Binder mutations against a peptidase M15C domain-containing protein

The target was a peptidase M15C domain-containing protein.

Target sequence: MYKFSNRSLNNLKGVDMKLVDLMTEVLQKSPYDFGIAEGLRTIEKQKEYVRTGKSQTMNSYHLKGKAVDIKVYKDGEVTWDLKYYKEIADLVKRIAAEKGLKITWGGDWKTLVDGPHFQIEK

Starting minibinder: QLDLSKMSLDDLRYFLMMIEGKYVLYKLYGVDESKANLAKFNSELAEVISSNISLEEFIKYFKKVVKSQ

Backbone model:
């Protein structure tokens, strides 16, 4: 049973508590360990993202504390294989439905895919 | 401003899984994402990201994928 590290808990500061509770339960039931790489993003950081081309908009769920980016571990190493992020996303969707929450996974986007990204709609 | 050649391969792979990383690559290579075949691009990039190749080969392959848009 996995638990968030202190680094992940720090990155959850200012994140919507429904999203925090969801991702905490997901981690406890997950077949793979994962951490929170980013949660709440400052306006200053978002402006820097736009300047450097990391973002094309000032409209980010991260600014509102309504998004998290995860980093998934397989066999003690960070994985960048989308299939593991999809396995966690399937679990997120199931538990979110049980809780009456509406969640968007960036891996489902028809534009550019954002596999680590989860955001709460309601 | 972001220099991809100074990133470790693992950090680059994780960065490129995210939409932010993809936008930086598009900006660096002048790709108009409004005209790109995004489903094909996402699929091909996912394969390259998961591959066990050198950073030089990764950048070379990525440029080819972007140009095939």

Every structure and change in binding described here was computed, not measured.

The first design put Y14F, M18K, I19Q and Y23E into the starting binder, around the turn from helix 1 to helix 2. The start could not be placed reliably on the target, so the old residues had no assignable contacts. The set amounted to a large upgrade to predicted binding. Phe14 lay against target Ala37, Lys71, Trp80 and Pro116, and Lys18 formed salt bridges with target Asp69 and Asp114. Gln19 touched target Trp109 and Leu112 and hydrogen-bonded through its backbone to Asp114, while Glu23 met target Leu112. A positive charge between acidic residues plausibly helped, although no mutation was tested alone. This design became the template, the running best on which further mutations were made.

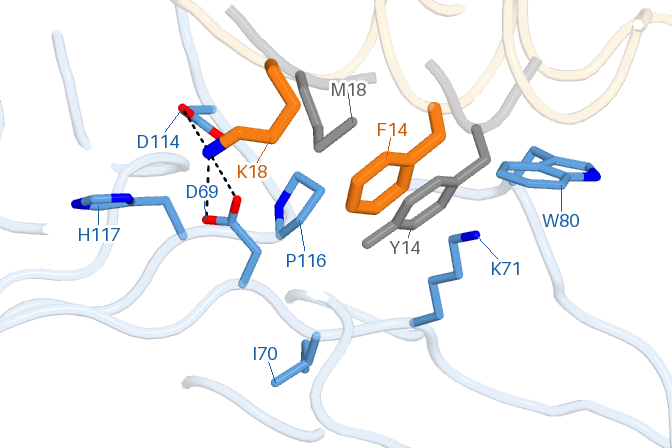
Y14F and M18K near target Asp69, Lys71, Trp80 and Asp114, with old side chains gray, new ones orange and target residues blue. Dashes in these pictures mark polar contacts in a single prediction; the description keeps to bonds found in a majority of the models.

The next design carried K27N in helix 2 and L38M in helix 3. Lys27 had rested on target Gln56, and Leu38 on target Thr111 and Leu112. The pair left predicted affinity about as it was, and the template stayed. Asn27 hydrogen-bonded to target Gln56, whereas Met38 found no lasting partner. Elsewhere, binder Glu33 gained a hydrogen bond to the target backbone and binder Asn42 lost one, so gains and losses may have cancelled.

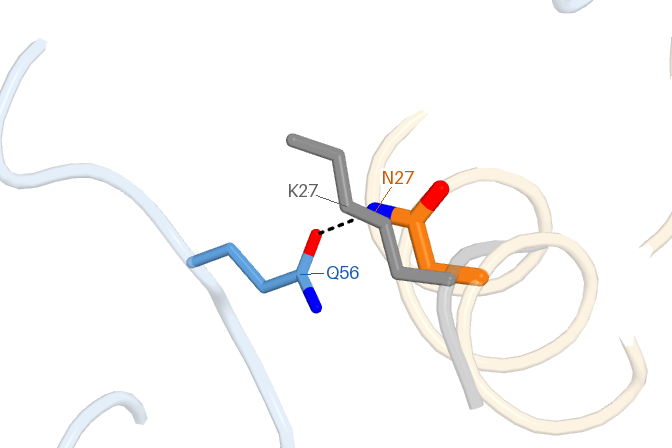
K27N beside target Gln56.

Q19K and N42L altered residues facing the target loop from Trp109 to Pro116. Gln19 had touched Trp109, Leu112 and Asp114 there, and Asn42, in helix 3, had hydrogen-bonded to the backbone of target Thr111 and Val113. Computationally, this binder bound unfavorably compared with the template. Lys19 kept the glutamine's contacts, but Leu42 only grazed the loop. A leucine side chain cannot form hydrogen bonds, which made position 42 the likelier cause.

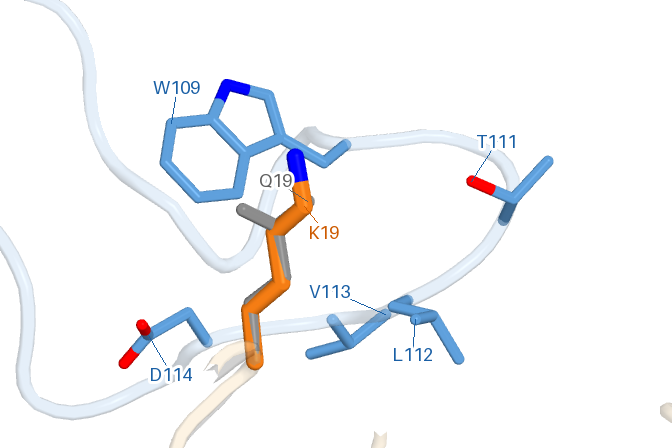
Q19K beside target Trp109, Leu112 and Asp114.

K22G in helix 2 came with I49V in helix 3. Lys22 had lain against target Leu112 and hydrogen-bonded to the backbone of Val113, while Ile49 had only brushed target Trp80. Against the target, these mutations made for a far worse predicted binder. No dependable complex emerged. Glycine removes the side chain and tends to destabilize helices, so it probably mattered more than the conservative valine.

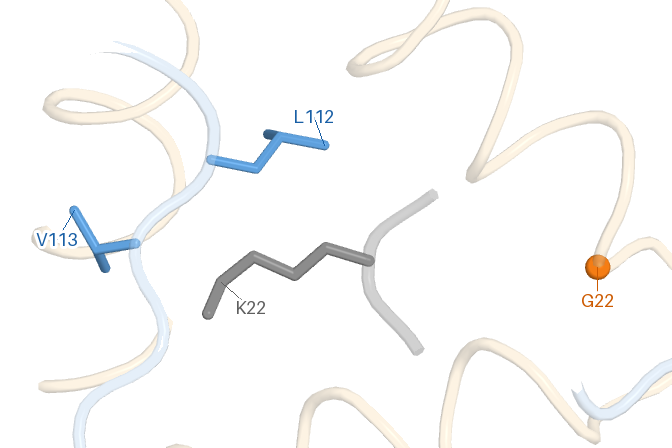
K22G, laid onto the template's pose, near target Leu112 and Val113.

Another design paired M17I with K22R. Met17, in helix 1, had nestled among target Trp80, Tyr85 and Pro116, and Lys22 had held target Leu112 and Val113. With these mutations, the modelled complex seemed far more loosely bound, and the binder's placement was uncertain. Both kept their chemical class, so shape may have been responsible: isoleucine branches near the backbone, and arginine has a broader tip than lysine.

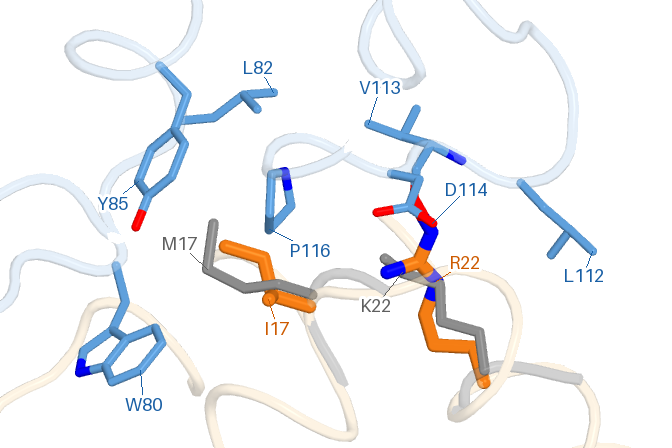
M17I and K22R near target Trp80, Tyr85, Leu112 and Pro116.

V24D and K27A both fell in helix 2. Val24 had covered the target loop from Gly53 to Gln56, and Lys27 had touched that same Gln56. The pair was a large downgrade to expected binding. No trustworthy structure was available to explain it, though aspartate may have been costly to strip of water where valine had packed.

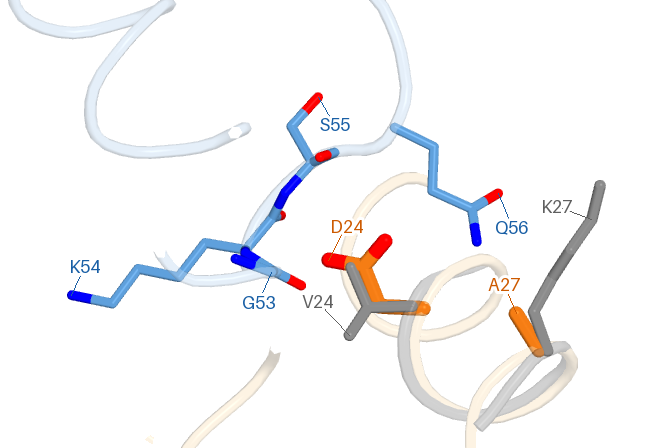
V24D and K27A along target Gly53 to Gln56.

V24A changed the same loop-facing valine, together with A46Q in helix 3, where alanine had made no persistent contact. This combination improved predicted affinity for the target. Ala24 touched only target Lys54, while Gln46 reached target Leu82 and hydrogen-bonded to the backbone of Trp80. Binder Ser50 also gained a bond to that backbone. New anchoring of helix 3 probably outweighed any lost packing, and this design became the template.

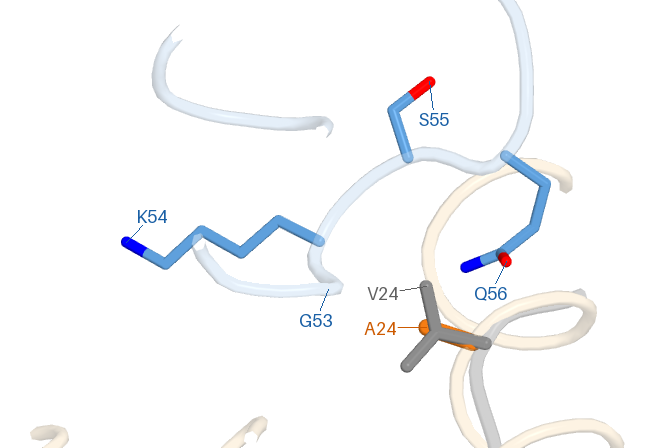
V24A beside target Gly53, Lys54, Ser55 and Gln56.

Y26M and S50K followed. Tyr26, in helix 2, had leaned on target Leu112, and Ser50, in helix 3, had bonded to the backbone of target Trp80. Computationally, the binder carrying both bound much more favorably than the template. Met26 still met target Leu112, while Lys50 lay along target Trp80 and formed a salt bridge with Asp81. Binder Leu2 and Glu33 picked up contacts with target Lys54 and Leu112, respectively. The new charge pair was a plausible contributor, though methionine could have shared the credit. Both mutations were carried into the template.

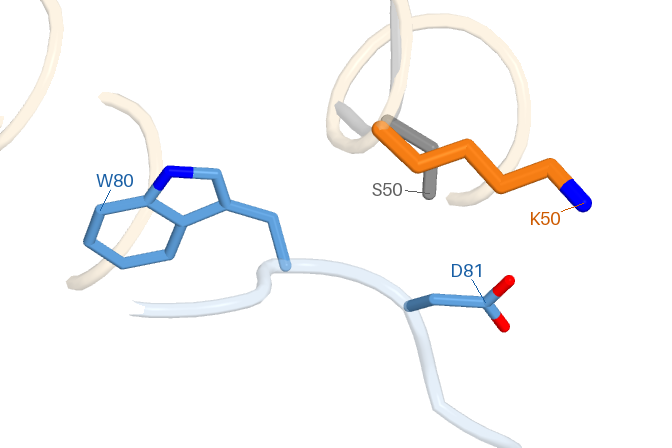
S50K beside target Trp80 and Asp81.

D10M and R13F replaced charged helix 1 residues that had both touched target Trp80. They made for a much worse binder in the prediction. Met10 and Phe13 still touched that tryptophan, and Met10 added target Val78, although binder Leu2 lost target Lys54. The contacts did not explain so large a drop.

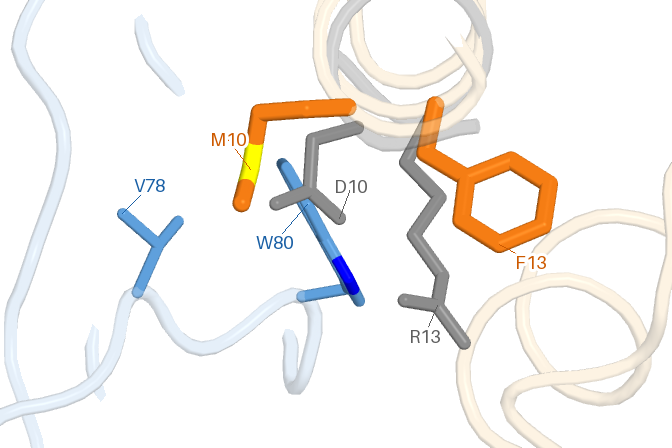
D10M and R13F near target Val78 and Trp80.

Q19K was then combined with E33L, in a binder loop where Glu33 had touched target Leu112. In this template, Gln19 had additional hydrogen bonds to target Thr111 and the backbone of Leu112 and Val113. With the pair, the predicted complex seemed more loosely bound. Leu33 kept its contact, but Lys19 lacked those additional bonds, and binder Leu38 slipped off target Leu112. Glutamine's amide both donates and accepts hydrogen bonds, which probably suited this loop better than lysine's donor-only tip.

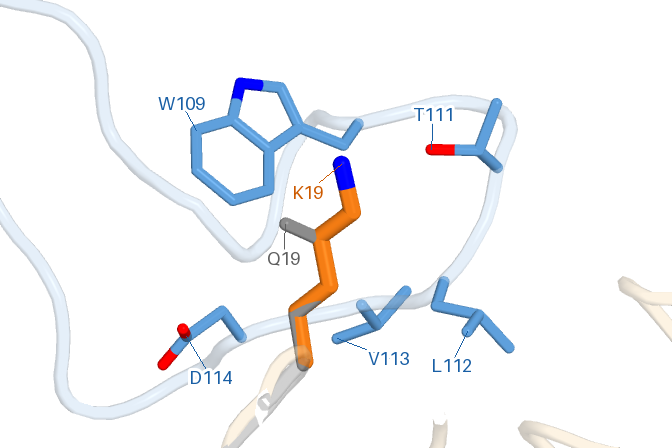
Q19K near target Thr111, Leu112 and Val113.

Q19H with E33L put a different side chain into the same hydrogen-bond network, again replacing the glutamate beside target Leu112. The result was a downgrade to modelled binding. His19 preserved the main-chain bonds with target Val113 and Asp114, but not the bonds to Thr111 and Leu112. Its rigid ring may have been unable to match the amide's geometry. E33L was shared with the preceding design, however, and could have contributed to both results.

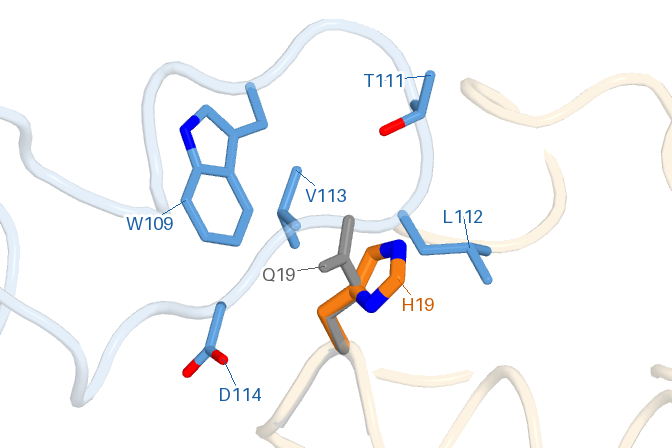
Q19H near target Thr111, Leu112 and Val113.

E20Y and A24W introduced aromatic rings into helix 2. Glu20 had formed a salt bridge with target Arg41 and a hydrogen bond to target Ser55, and Ala24 had touched target Lys54. These mutations greatly weakened predicted affinity and left no credible binding arrangement. Tyrosine could not supply the negative charge, and tryptophan may have crowded the neighboring target loop.

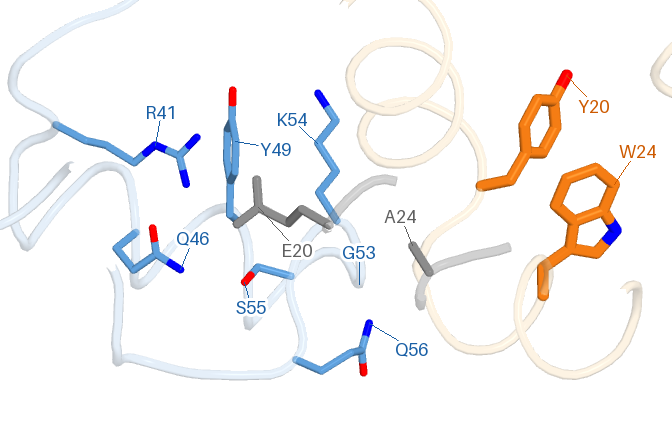
E20Y and A24W, laid onto the template's pose, near target Arg41, Lys54 and Ser55.

One design combined D10A, Q19K, K22F and M26W. Asp10 had touched target Trp80, and the others had all met target Leu112, with Gln19 and Lys22 also hydrogen-bonding to its loop. Computationally, this binder bound far less favorably than the template. Ala10 kept its contact, but Lys19 lost much of the hydrogen bonding, Phe22 lost the bond to target Val113, and Trp26 made no sustained contact. Aromatic bulk apparently could not replace the polar grip on this loop, although the individual effects were not separable.

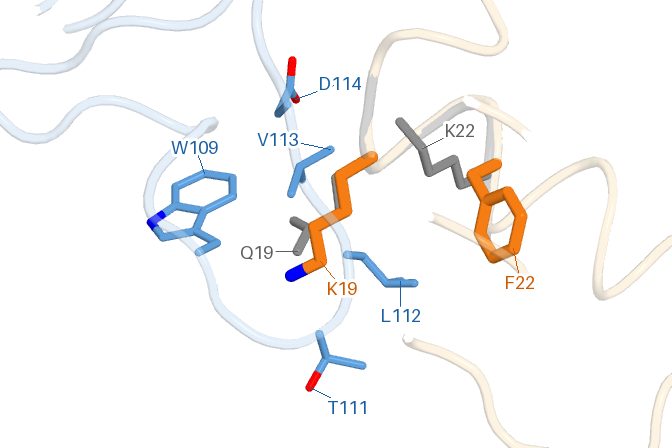
Q19K and K22F near target Trp109, Leu112, Val113 and Asp114.

F15M and K18L changed helix 1 and the turn after it. Phe15 had rested on target Lys54, and Lys18 had paired with target Asp69 and Asp114. Against the target, the mutations made for a far worse computed binder. Met15 lost steady contact, and Leu18 touched target Asp69 and Pro116 without salt bridges. Binder Gln19 also lost its bonds to target Thr111 and Leu112. Leaving the aspartates without a positive partner was probably costly.

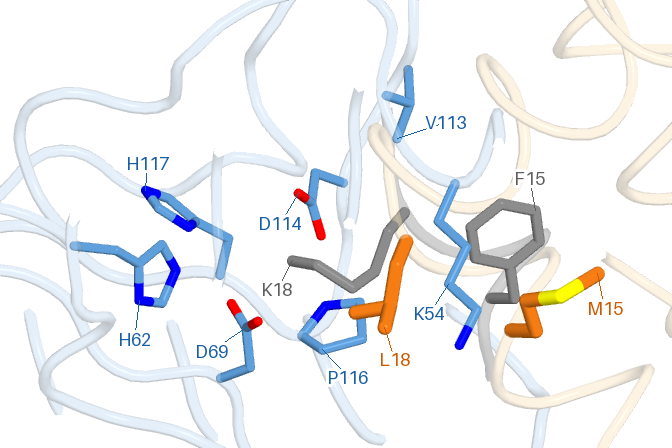
K18L and F15M near target Lys54, Asp69 and Asp114.

F41D and I49R placed charges in helix 3, where Phe41 had pressed against target Leu112 and Ile49 had skimmed target Trp80. With them, the modelled complex seemed much more loosely bound. Asp41 no longer engaged the target, Arg49 remained marginal, and binder Gln19 again lost its bonds to target Thr111 and Leu112. Removing hydrophobic side chains may have disturbed the binder's own packing as well as the interface.

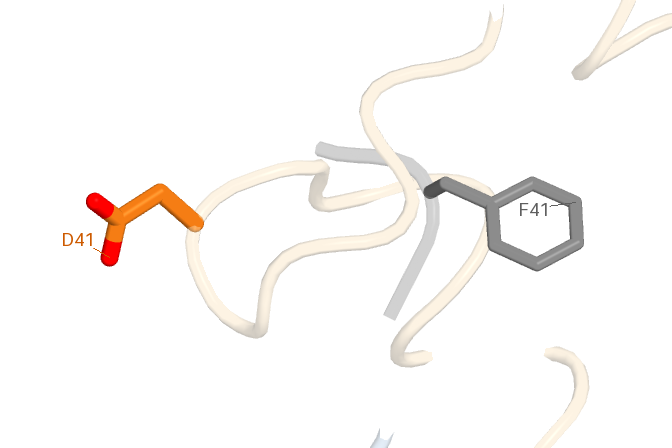
F41D, with the old binder laid onto the new pose and no target residue close enough to draw.

Q19Y and K27Y replaced the glutamine bonded along target Thr111 to Asp114 and the lysine lying on target Gln56. They amounted to a large downgrade to predicted binding, with no well-defined placement on the target. Tyrosine was perhaps too bulky for position 19, though an effect of Tyr27 could not be excluded.

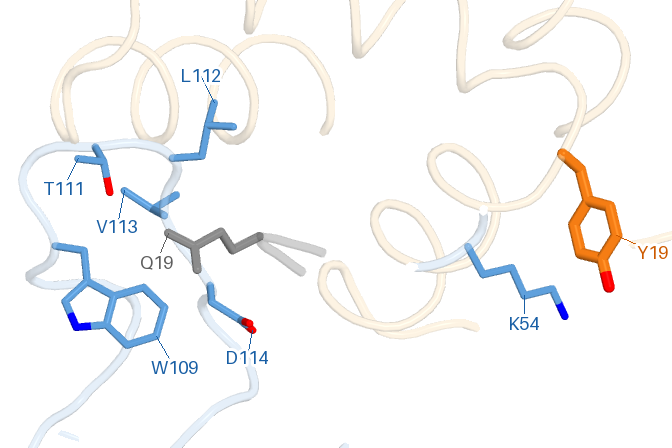
Q19Y, laid onto the template's pose, near target Trp109, Leu112 and Asp114.

The best design overall was therefore the template completed by Y26M and S50K, which also carried Y14F, M18K, I19Q, Y23E, V24A and A46Q. It was predicted to bind far better than the start, with a confidently modelled interface.

Final sequence: QLDLSKMSLDDLRFFLMKQEGKEALMKLYGVDESKANLAKFNSELQEVIKSNISLEEFIKYFKKVVKSQ

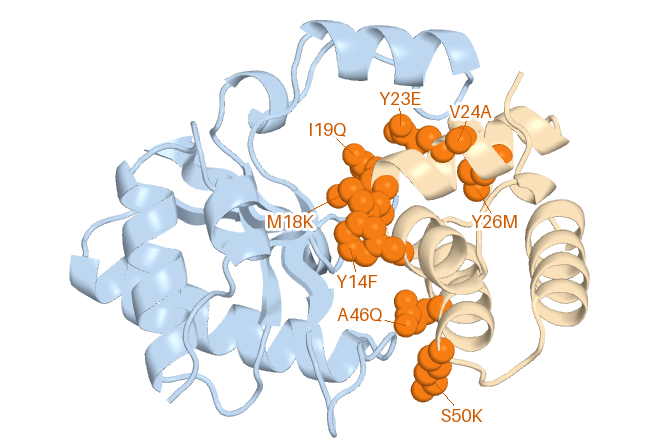
The whole final complex, with the target pale blue, the binder pale orange and side chains that differ from the start as orange spheres.

Taken together, the predictions favored matched charges: binder Lys18 between target Asp69 and Asp114, Glu20 at target Arg41, and Lys50 at target Asp81. They favored hydrogen-bonding side chains against exposed target backbone, with binder Gln19, Lys22 and Asn42 along the Leu112 loop and binder Gln46 at target Trp80. Hydrophobic packing came from binder Phe14 and Met17 around target Trp80 and Pro116, binder Phe15 at target Lys54, and binder Met26, Leu38 and Phe41 around target Leu112. A small nonpolar residue suited binder position 24.

Because mutations always came in groups, each positional preference remained an inference. Within that limit, the predictions favored keeping binder Gln19 and Lys22 even over other polar residues. They also favored avoiding hydrophobic replacements at binder positions 10, 13, 18, 20 and 42, acidic or bulky residues at 24, and charges at 41 and 49.